Target: ACT domain-containing protein from Acidobacteriota

Target sequence: MRDVSIELKPHPGELARVTSILAQHHVTLRAGTALVVGGRIVARFVPSNIEAARRALDSASVRFEEGEIVPVLLESRAGEMAMLSTRLAEGGVNVRAIYLTGTAGPLLELAVVPDNVQKARRVLEHAAV

Starting minibinder sequence: SERATFTFEFEPIPEEDKKELRRYFVASMLNAMGVTPDSGDRVIEKLSEDGRSLIVIIEKADN

Predicted complex (target, then binder):
Amino acid sequence: MRDVSIELKPHPGELARVTSILAQHHVTLRAGTALVVGGRIVARFVPSNIEAARRALDSASVRFEEGEIVPVLLESRAGEMAMLSTRLAEGGVNVRAIYLTGTAGPLLELAVVPDNVQKARRVLEHAAV
Amino acid sequence: SERATFTFEFEPIPEEDKKELRRYFVASMLNAMGVTPDSGDRVIEKLSEDGRSLIVIIEKADN
């Protein structure tokens, strides 16, 4: 599972432009996130078809980066997110992003986008007891 | 039915400006997902108590 990461100019219309490009090329999205910091928008989208997303963004000359997602399931209770963050930090995992991608019954589905996927998988395979 | 989840995080800025940005983000996600008044899709918006986080869940109709 992969996402695309796009840094946008500090205007809300830039997000609408990118999402319209994805829609025009019929790129189906499963999840996404946007962070507004310092007047910039950093957006991430999880397409159902990563190759379709690449073609759509390339055809419109939109700069993007890809990340590999390590999916994590957490219980929806206090401290679970802090425990995840601590486990990643203690395991020496640098994280580009963590965001909600959905739910699985009572569980939260999170995308973890690390710099080192194999290290992150090892650390997260021992997640939550 | 297919389900998409979008999350938005905002830096501390005036509430009026956050409201406008939230509106643009929701509209952008609805457009990206092909949501129209007649599409039969379900849209859920959840705003955090501090107003800094918005979750938008779109459930596509089974057509």

All structures and binding outcomes here were computed, and none was measured in an assay.

## Trial 1: A4V

Our model estimated that A4V diminished binding. Ala4, in the binder's first strand, had rested against target Arg30. The valine variant could not be placed reliably on the target, and the starting design remained the baseline.

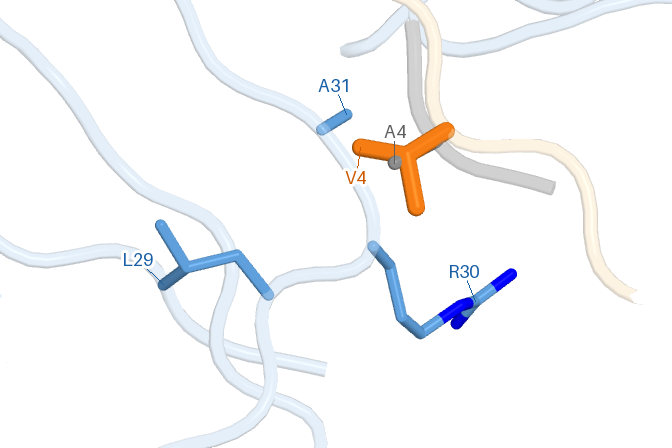
A4V (old side chain gray, new one orange) near target Leu29, Arg30 and Ala31 (blue), overlaid on the earlier pose. These views use one predicted model apiece and draw its polar contacts as dashes; a bond that most other predictions lack is treated as absent in the text.

## Trial 2: F6Y

The F6Y variant's predicted binding was weaker than the baseline's. Phe6, in the same binder strand, had covered target Leu29, Ala31 and Gly32. No dependable complex emerged with tyrosine, whose hydroxyl may suit this nonpolar patch poorly.

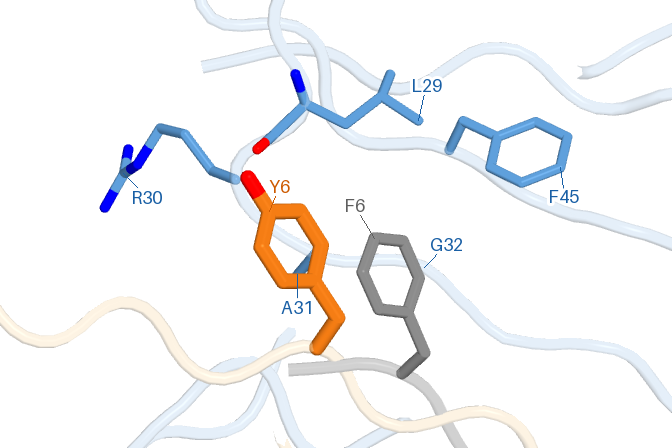
F6Y near target Leu29, Ala31 and Gly32, overlaid on the earlier pose.

## Trial 3: T5Q

T5Q gave a binder predicted to be looser than the baseline. Binder Thr5 had formed backbone hydrogen bonds with target Arg30 and Gly32 while touching Leu100 and Thr101. The variant's placement was uncertain, but glutamine may be too long here.

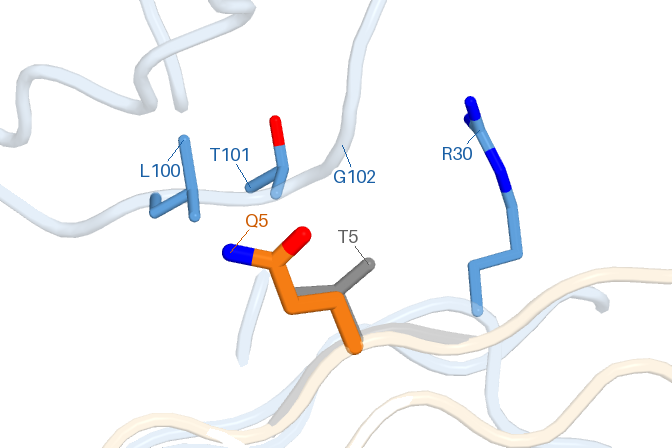
T5Q near target Arg30, Leu100 and Thr101, overlaid on the earlier pose.

## Trial 4: R3P

Our model estimated that R3P reduced binding. Arg3, early in the binder's first strand, had hydrogen-bonded to target Thr103. Proline cannot donate a hydrogen bond and tends to disrupt strands, which may explain why no clear binding mode appeared.

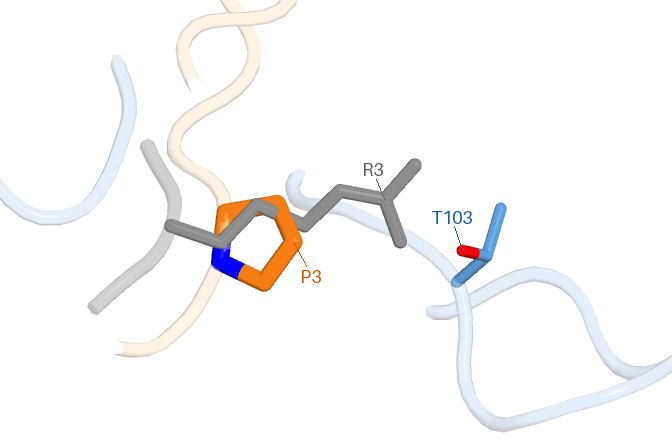
R3P beside target Thr103.

## Trial 5: L21F

Computed binding for L21F was weaker than the baseline's. Leu21, in the binder's helix, had no consistent target contact, and the variant had no reliable placement, so contacts did not explain the loss.

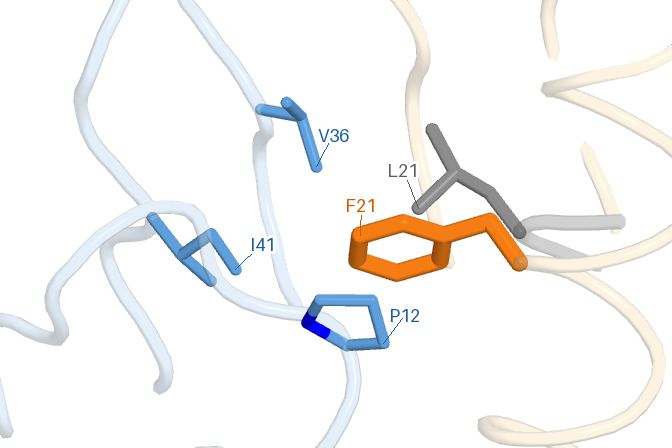
L21F near target Pro12, Val36 and Ile41.

## Trial 6: F6S

F6S produced a looser predicted binder than the baseline. Its bound arrangement was unresolved, but small, polar serine probably could not replace the ring that had covered target Leu29, Ala31 and Gly32.

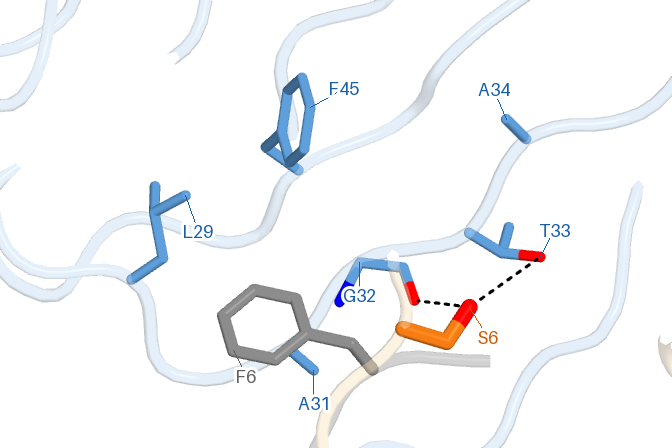
F6S near target Leu29, Ala31, Gly32 and Phe45.

## Trial 7: A4I

By our model's estimate, A4I diminished binding. As with valine, no trustworthy complex formed, suggesting that a branched side chain fitted less well than alanine beside target Arg30.

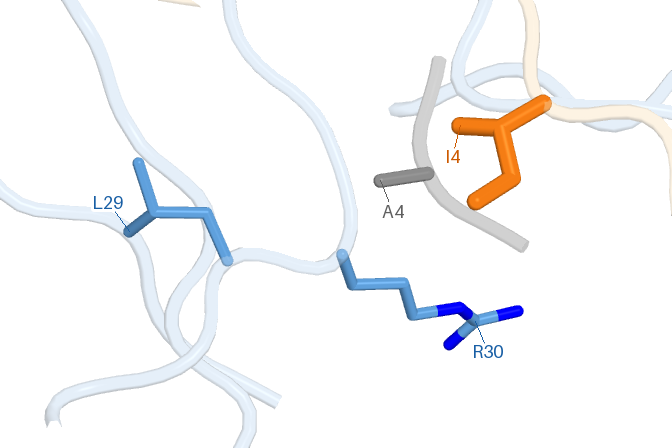
A4I beside target Leu29 and Arg30.

## Trial 8: A4L

The A4L variant's modelled binding was weaker than the baseline's, and its position was uncertain. Leucine branches farther from the backbone than valine or isoleucine, so their shared problem near target Arg30 may have been hydrophobic bulk.

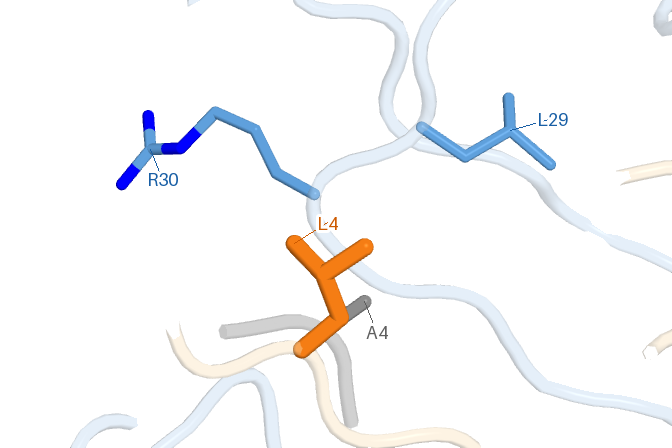
A4L beside target Leu29 and Arg30, overlaid on the earlier pose.

## Trial 9: R3E

With R3E, the binder was predicted to hold more loosely than the baseline and could not be placed with confidence. Glutamate reverses the charge and, like proline, lacks a side-chain donor to replace arginine's hydrogen bond with target Thr103. Either change could have mattered.

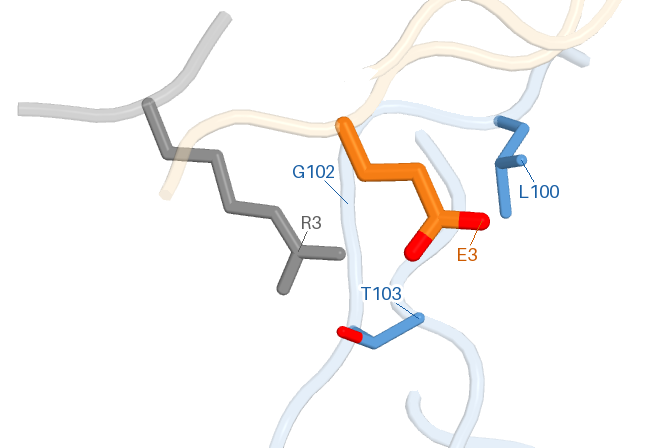
R3E near target Leu100, Gly102 and Thr103, overlaid on the earlier pose.

## Trial 10: L21Y

Our model estimated that L21Y boosted binding, and this variant became the baseline. Where leucine had made no lasting contact, binder Tyr21 hydrogen-bonded to the backbone of target Pro10 and lay against Pro12, Val36 and Ile41. Binder Ser28 and Met29 also gained contacts with target Ala16 and Thr19, respectively. Since phenylalanine had fared worse, the hydroxyl probably mattered in this background.

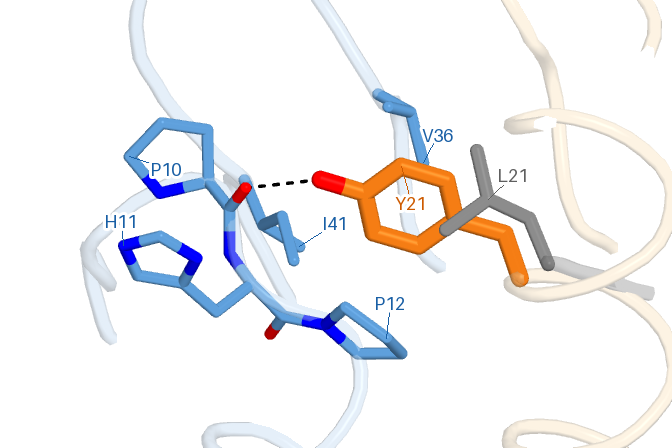
L21Y near target Pro10, Pro12, Val36 and Ile41.

## Trial 11: F10M

Predicted binding for F10M was stronger than the baseline's, and the mutation was kept alongside L21Y. Binder Phe10, in the first strand, had leaned on target Val36, whereas methionine found no consistent partner. Binder Ile13 met Val36 instead, while binder Glu9 and Glu11 lost their backbone bonds to it. These contacts did not readily explain the gain.

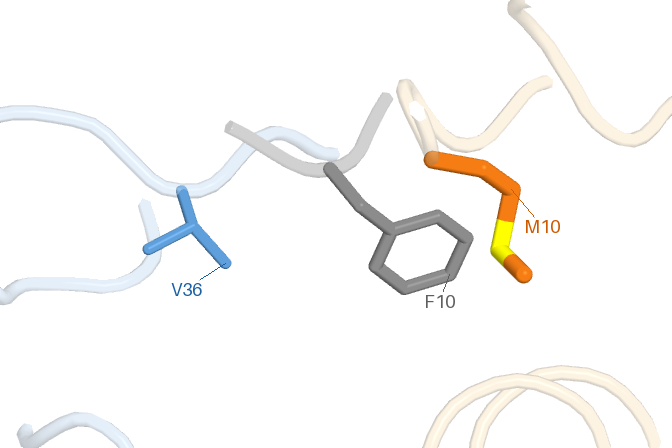
F10M beside target Val36.

## Trial 12: E9V

E9V gave a far looser predicted binder than the baseline. Binder Glu9 had paired its backbone with target Ala34 and touched Leu35. Valine usually suits strands, and without a credible complex the large loss went unexplained.

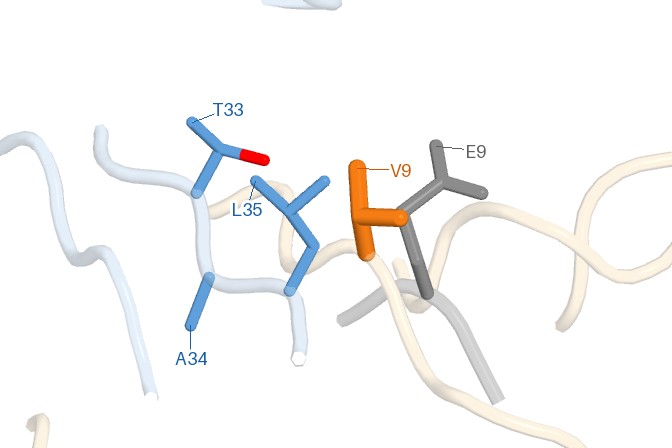
E9V near target Thr33, Ala34 and Leu35, overlaid on the earlier pose.

## Trial 13: Y21E

Our model estimated that Y21E left binding about the same, so the baseline kept Tyr21. Glutamate gave up tyrosine's contacts with target Pro10 and Ile41. Meanwhile, binder Tyr24 left target Pro12 and hydrogen-bonded to the backbone of Gly13, Glu14 and Leu15. This may have compensated, suggesting that the helix had more than one way to engage this region.

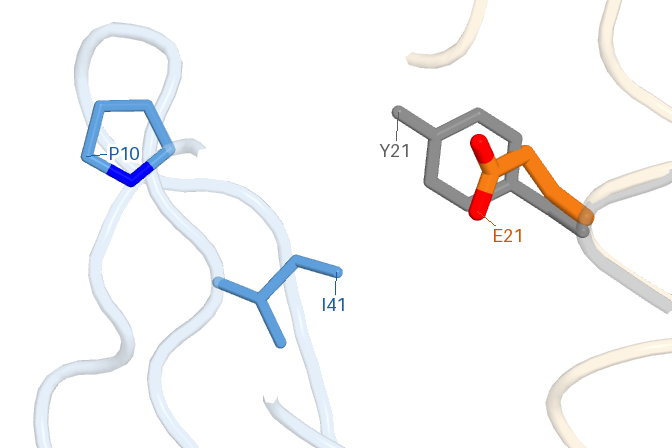
Y21E near target Pro10 and Ile41.

## Trial 14: T5I

The T5I variant's computed binding was far weaker than the baseline's, with no reliable placement. Binder Thr5 had paired with target Arg30 and Gly32 and touched Leu100. Isoleucine shares threonine's branching, so its extra size or missing hydroxyl was the likelier cause.

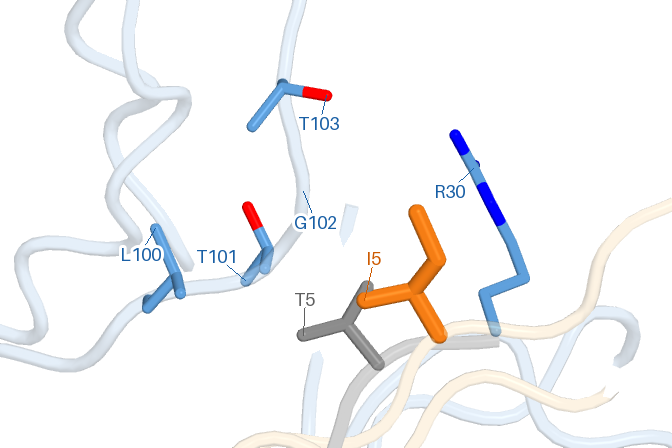
T5I near target Arg30, Leu100 and Thr101, overlaid on the earlier pose.

## Trial 15: A32V

A32V yielded a tighter predicted binder than the baseline and was carried forward. In the binder's helix, Ala32 had touched target Thr19, whereas valine reached Leu22 and Leu29. Its added methyl groups probably filled hydrophobic space between the target's helix and a nearby loop.

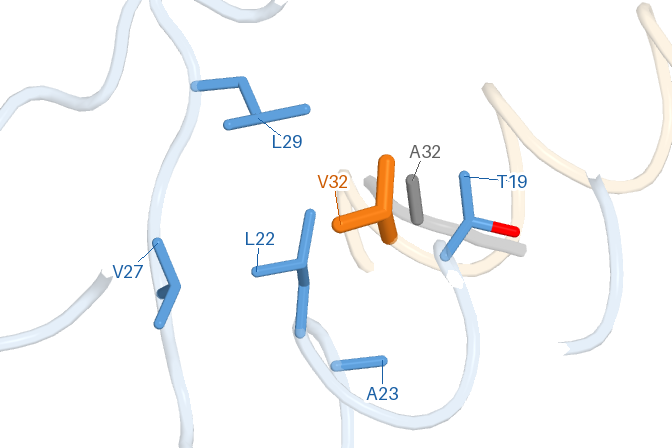
A32V near target Thr19, Leu22 and Leu29.

## Trial 16: V32L

Our model estimated that V32L greatly diminished binding. No convincing complex remained. The space by target Leu22 and Leu29 seemed to suit valine, with alanine underfilling it and leucine being too long or differently shaped.

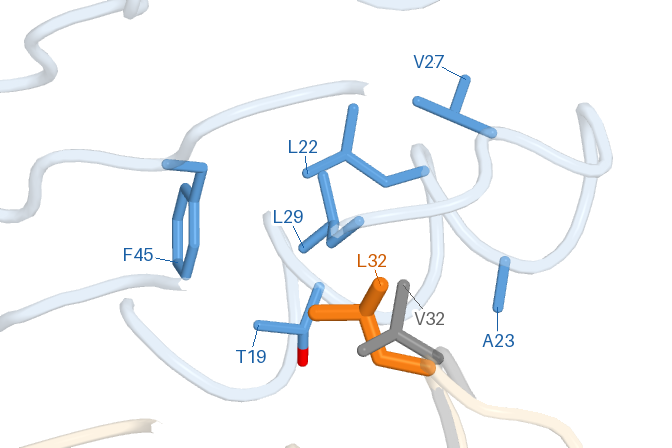
V32L near target Leu22, Ala23, Leu29 and Phe45.

## Trial 17: F8L

Modelled binding for F8L was stronger than the baseline's, and the mutation was retained. Like phenylalanine, binder Leu8 sat against target Ala34. Farther along, binder Glu9 and Glu11 regained backbone bonds with target Val36, which binder Met10 now touched too. The smaller side chain may have let the strands pair more fully.

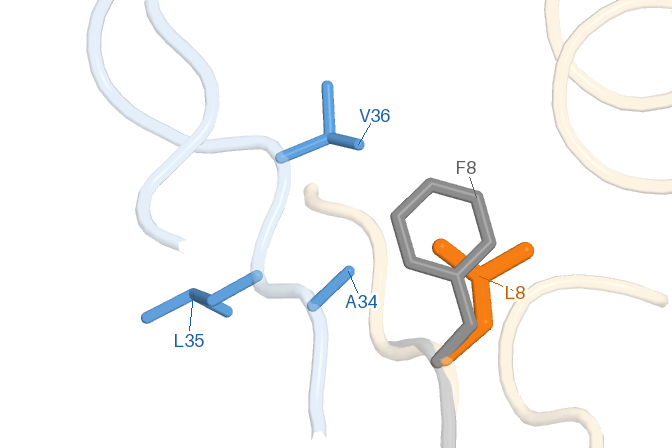
F8L near target Ala34, Leu35 and Val36.

## Trial 18: T5N

T5N made the binder far looser than the baseline in the prediction. Binder Thr5 had paired with target Gly32 and rested on Leu100, Thr101 and Gly102, but asparagine only grazed Ala31, Gly32 and Leu100. Binder Arg3, Ala4 and Thr7 also lost contacts. Together with T5Q and T5I, this suggested that neither polarity nor branching alone could replace threonine.

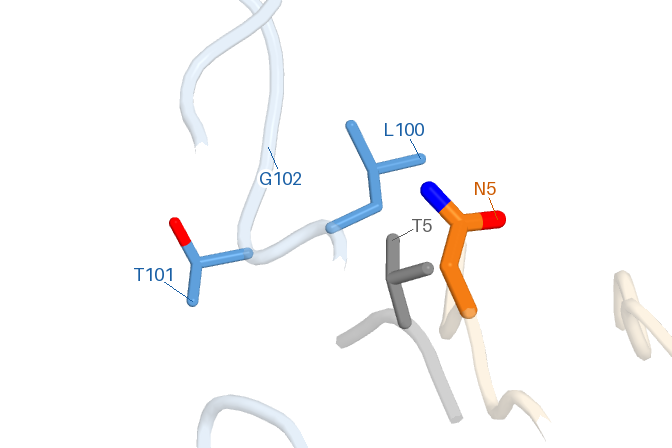
T5N near target Leu100, Thr101 and Gly102.

## Trial 19: F6G

Our model estimated that F6G sharply reduced binding. Glycine merely brushed target Gly32, without the ring's contacts to Leu29 and Ala31, and binder Ala4 and Thr7 lost contacts too. Gains elsewhere, including a hydrogen bond from binder Glu2 to target Thr28, apparently could not offset the missing ring and a more flexible strand.

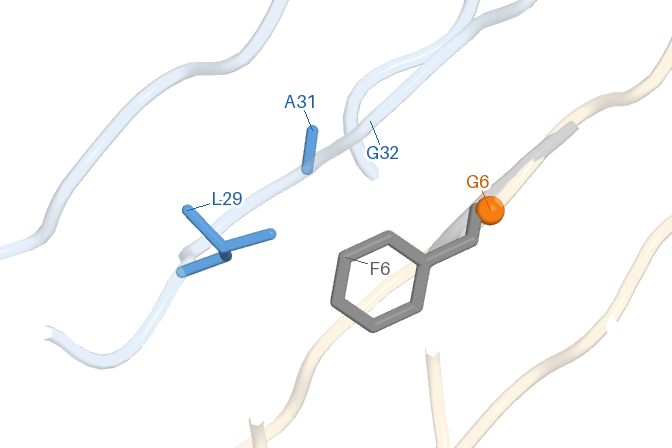
F6G near target Leu29, Ala31 and Gly32.

## Overall best design

The best design combined F8L, F10M, L21Y and A32V. Its predicted binding was far stronger than the starting design's, and its interface was modelled with confidence.

Final sequence: SERATFTLEMEPIPEEDKKEYRRYFVASMLNVMGVTPDSGDRVIEKLSEDGRSLIVIIEKADN

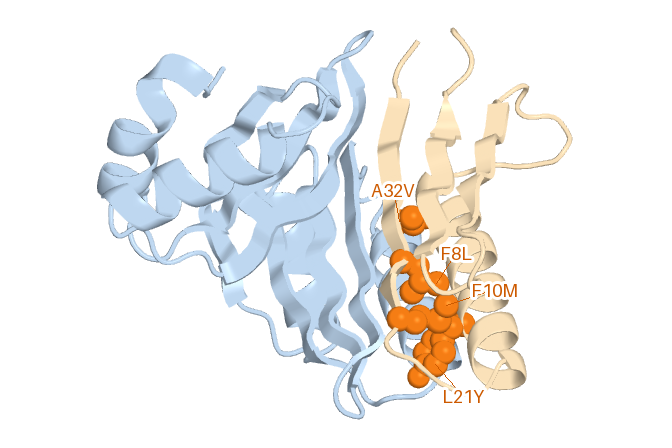
The final complex, with the target pale blue, the binder pale orange and side chains that differ from the start as orange spheres.

## What the predictions favored

The predictions favored a binder strand paired with the target backbone at Gly32, Ala34 and Val36, through binder Thr5, Thr7, Glu9 and the adjoining Glu11. Along that strand, they preferred hydrogen-bonding arginine at position 3, small alanine at 4, threonine at 5, a nonpolar ring at 6 and glutamate over valine at 9. Leucine at 8 and methionine at 10 each outperformed bulkier phenylalanine.

On the binder's helix, they favored compact, hydrophobic Val32 against target Leu22, Ala23 and Leu29. Binder Tyr21 suited the target loop around Pro10, although glutamate did about as well once F10M was present.

The changes to avoid, according to the predictions, were proline or glutamate at binder position 3, larger hydrophobic residues at 4, glutamine, isoleucine or asparagine at 5, removing or hydroxylating the ring at 6, valine at 9, phenylalanine at 21 and leucine at 32.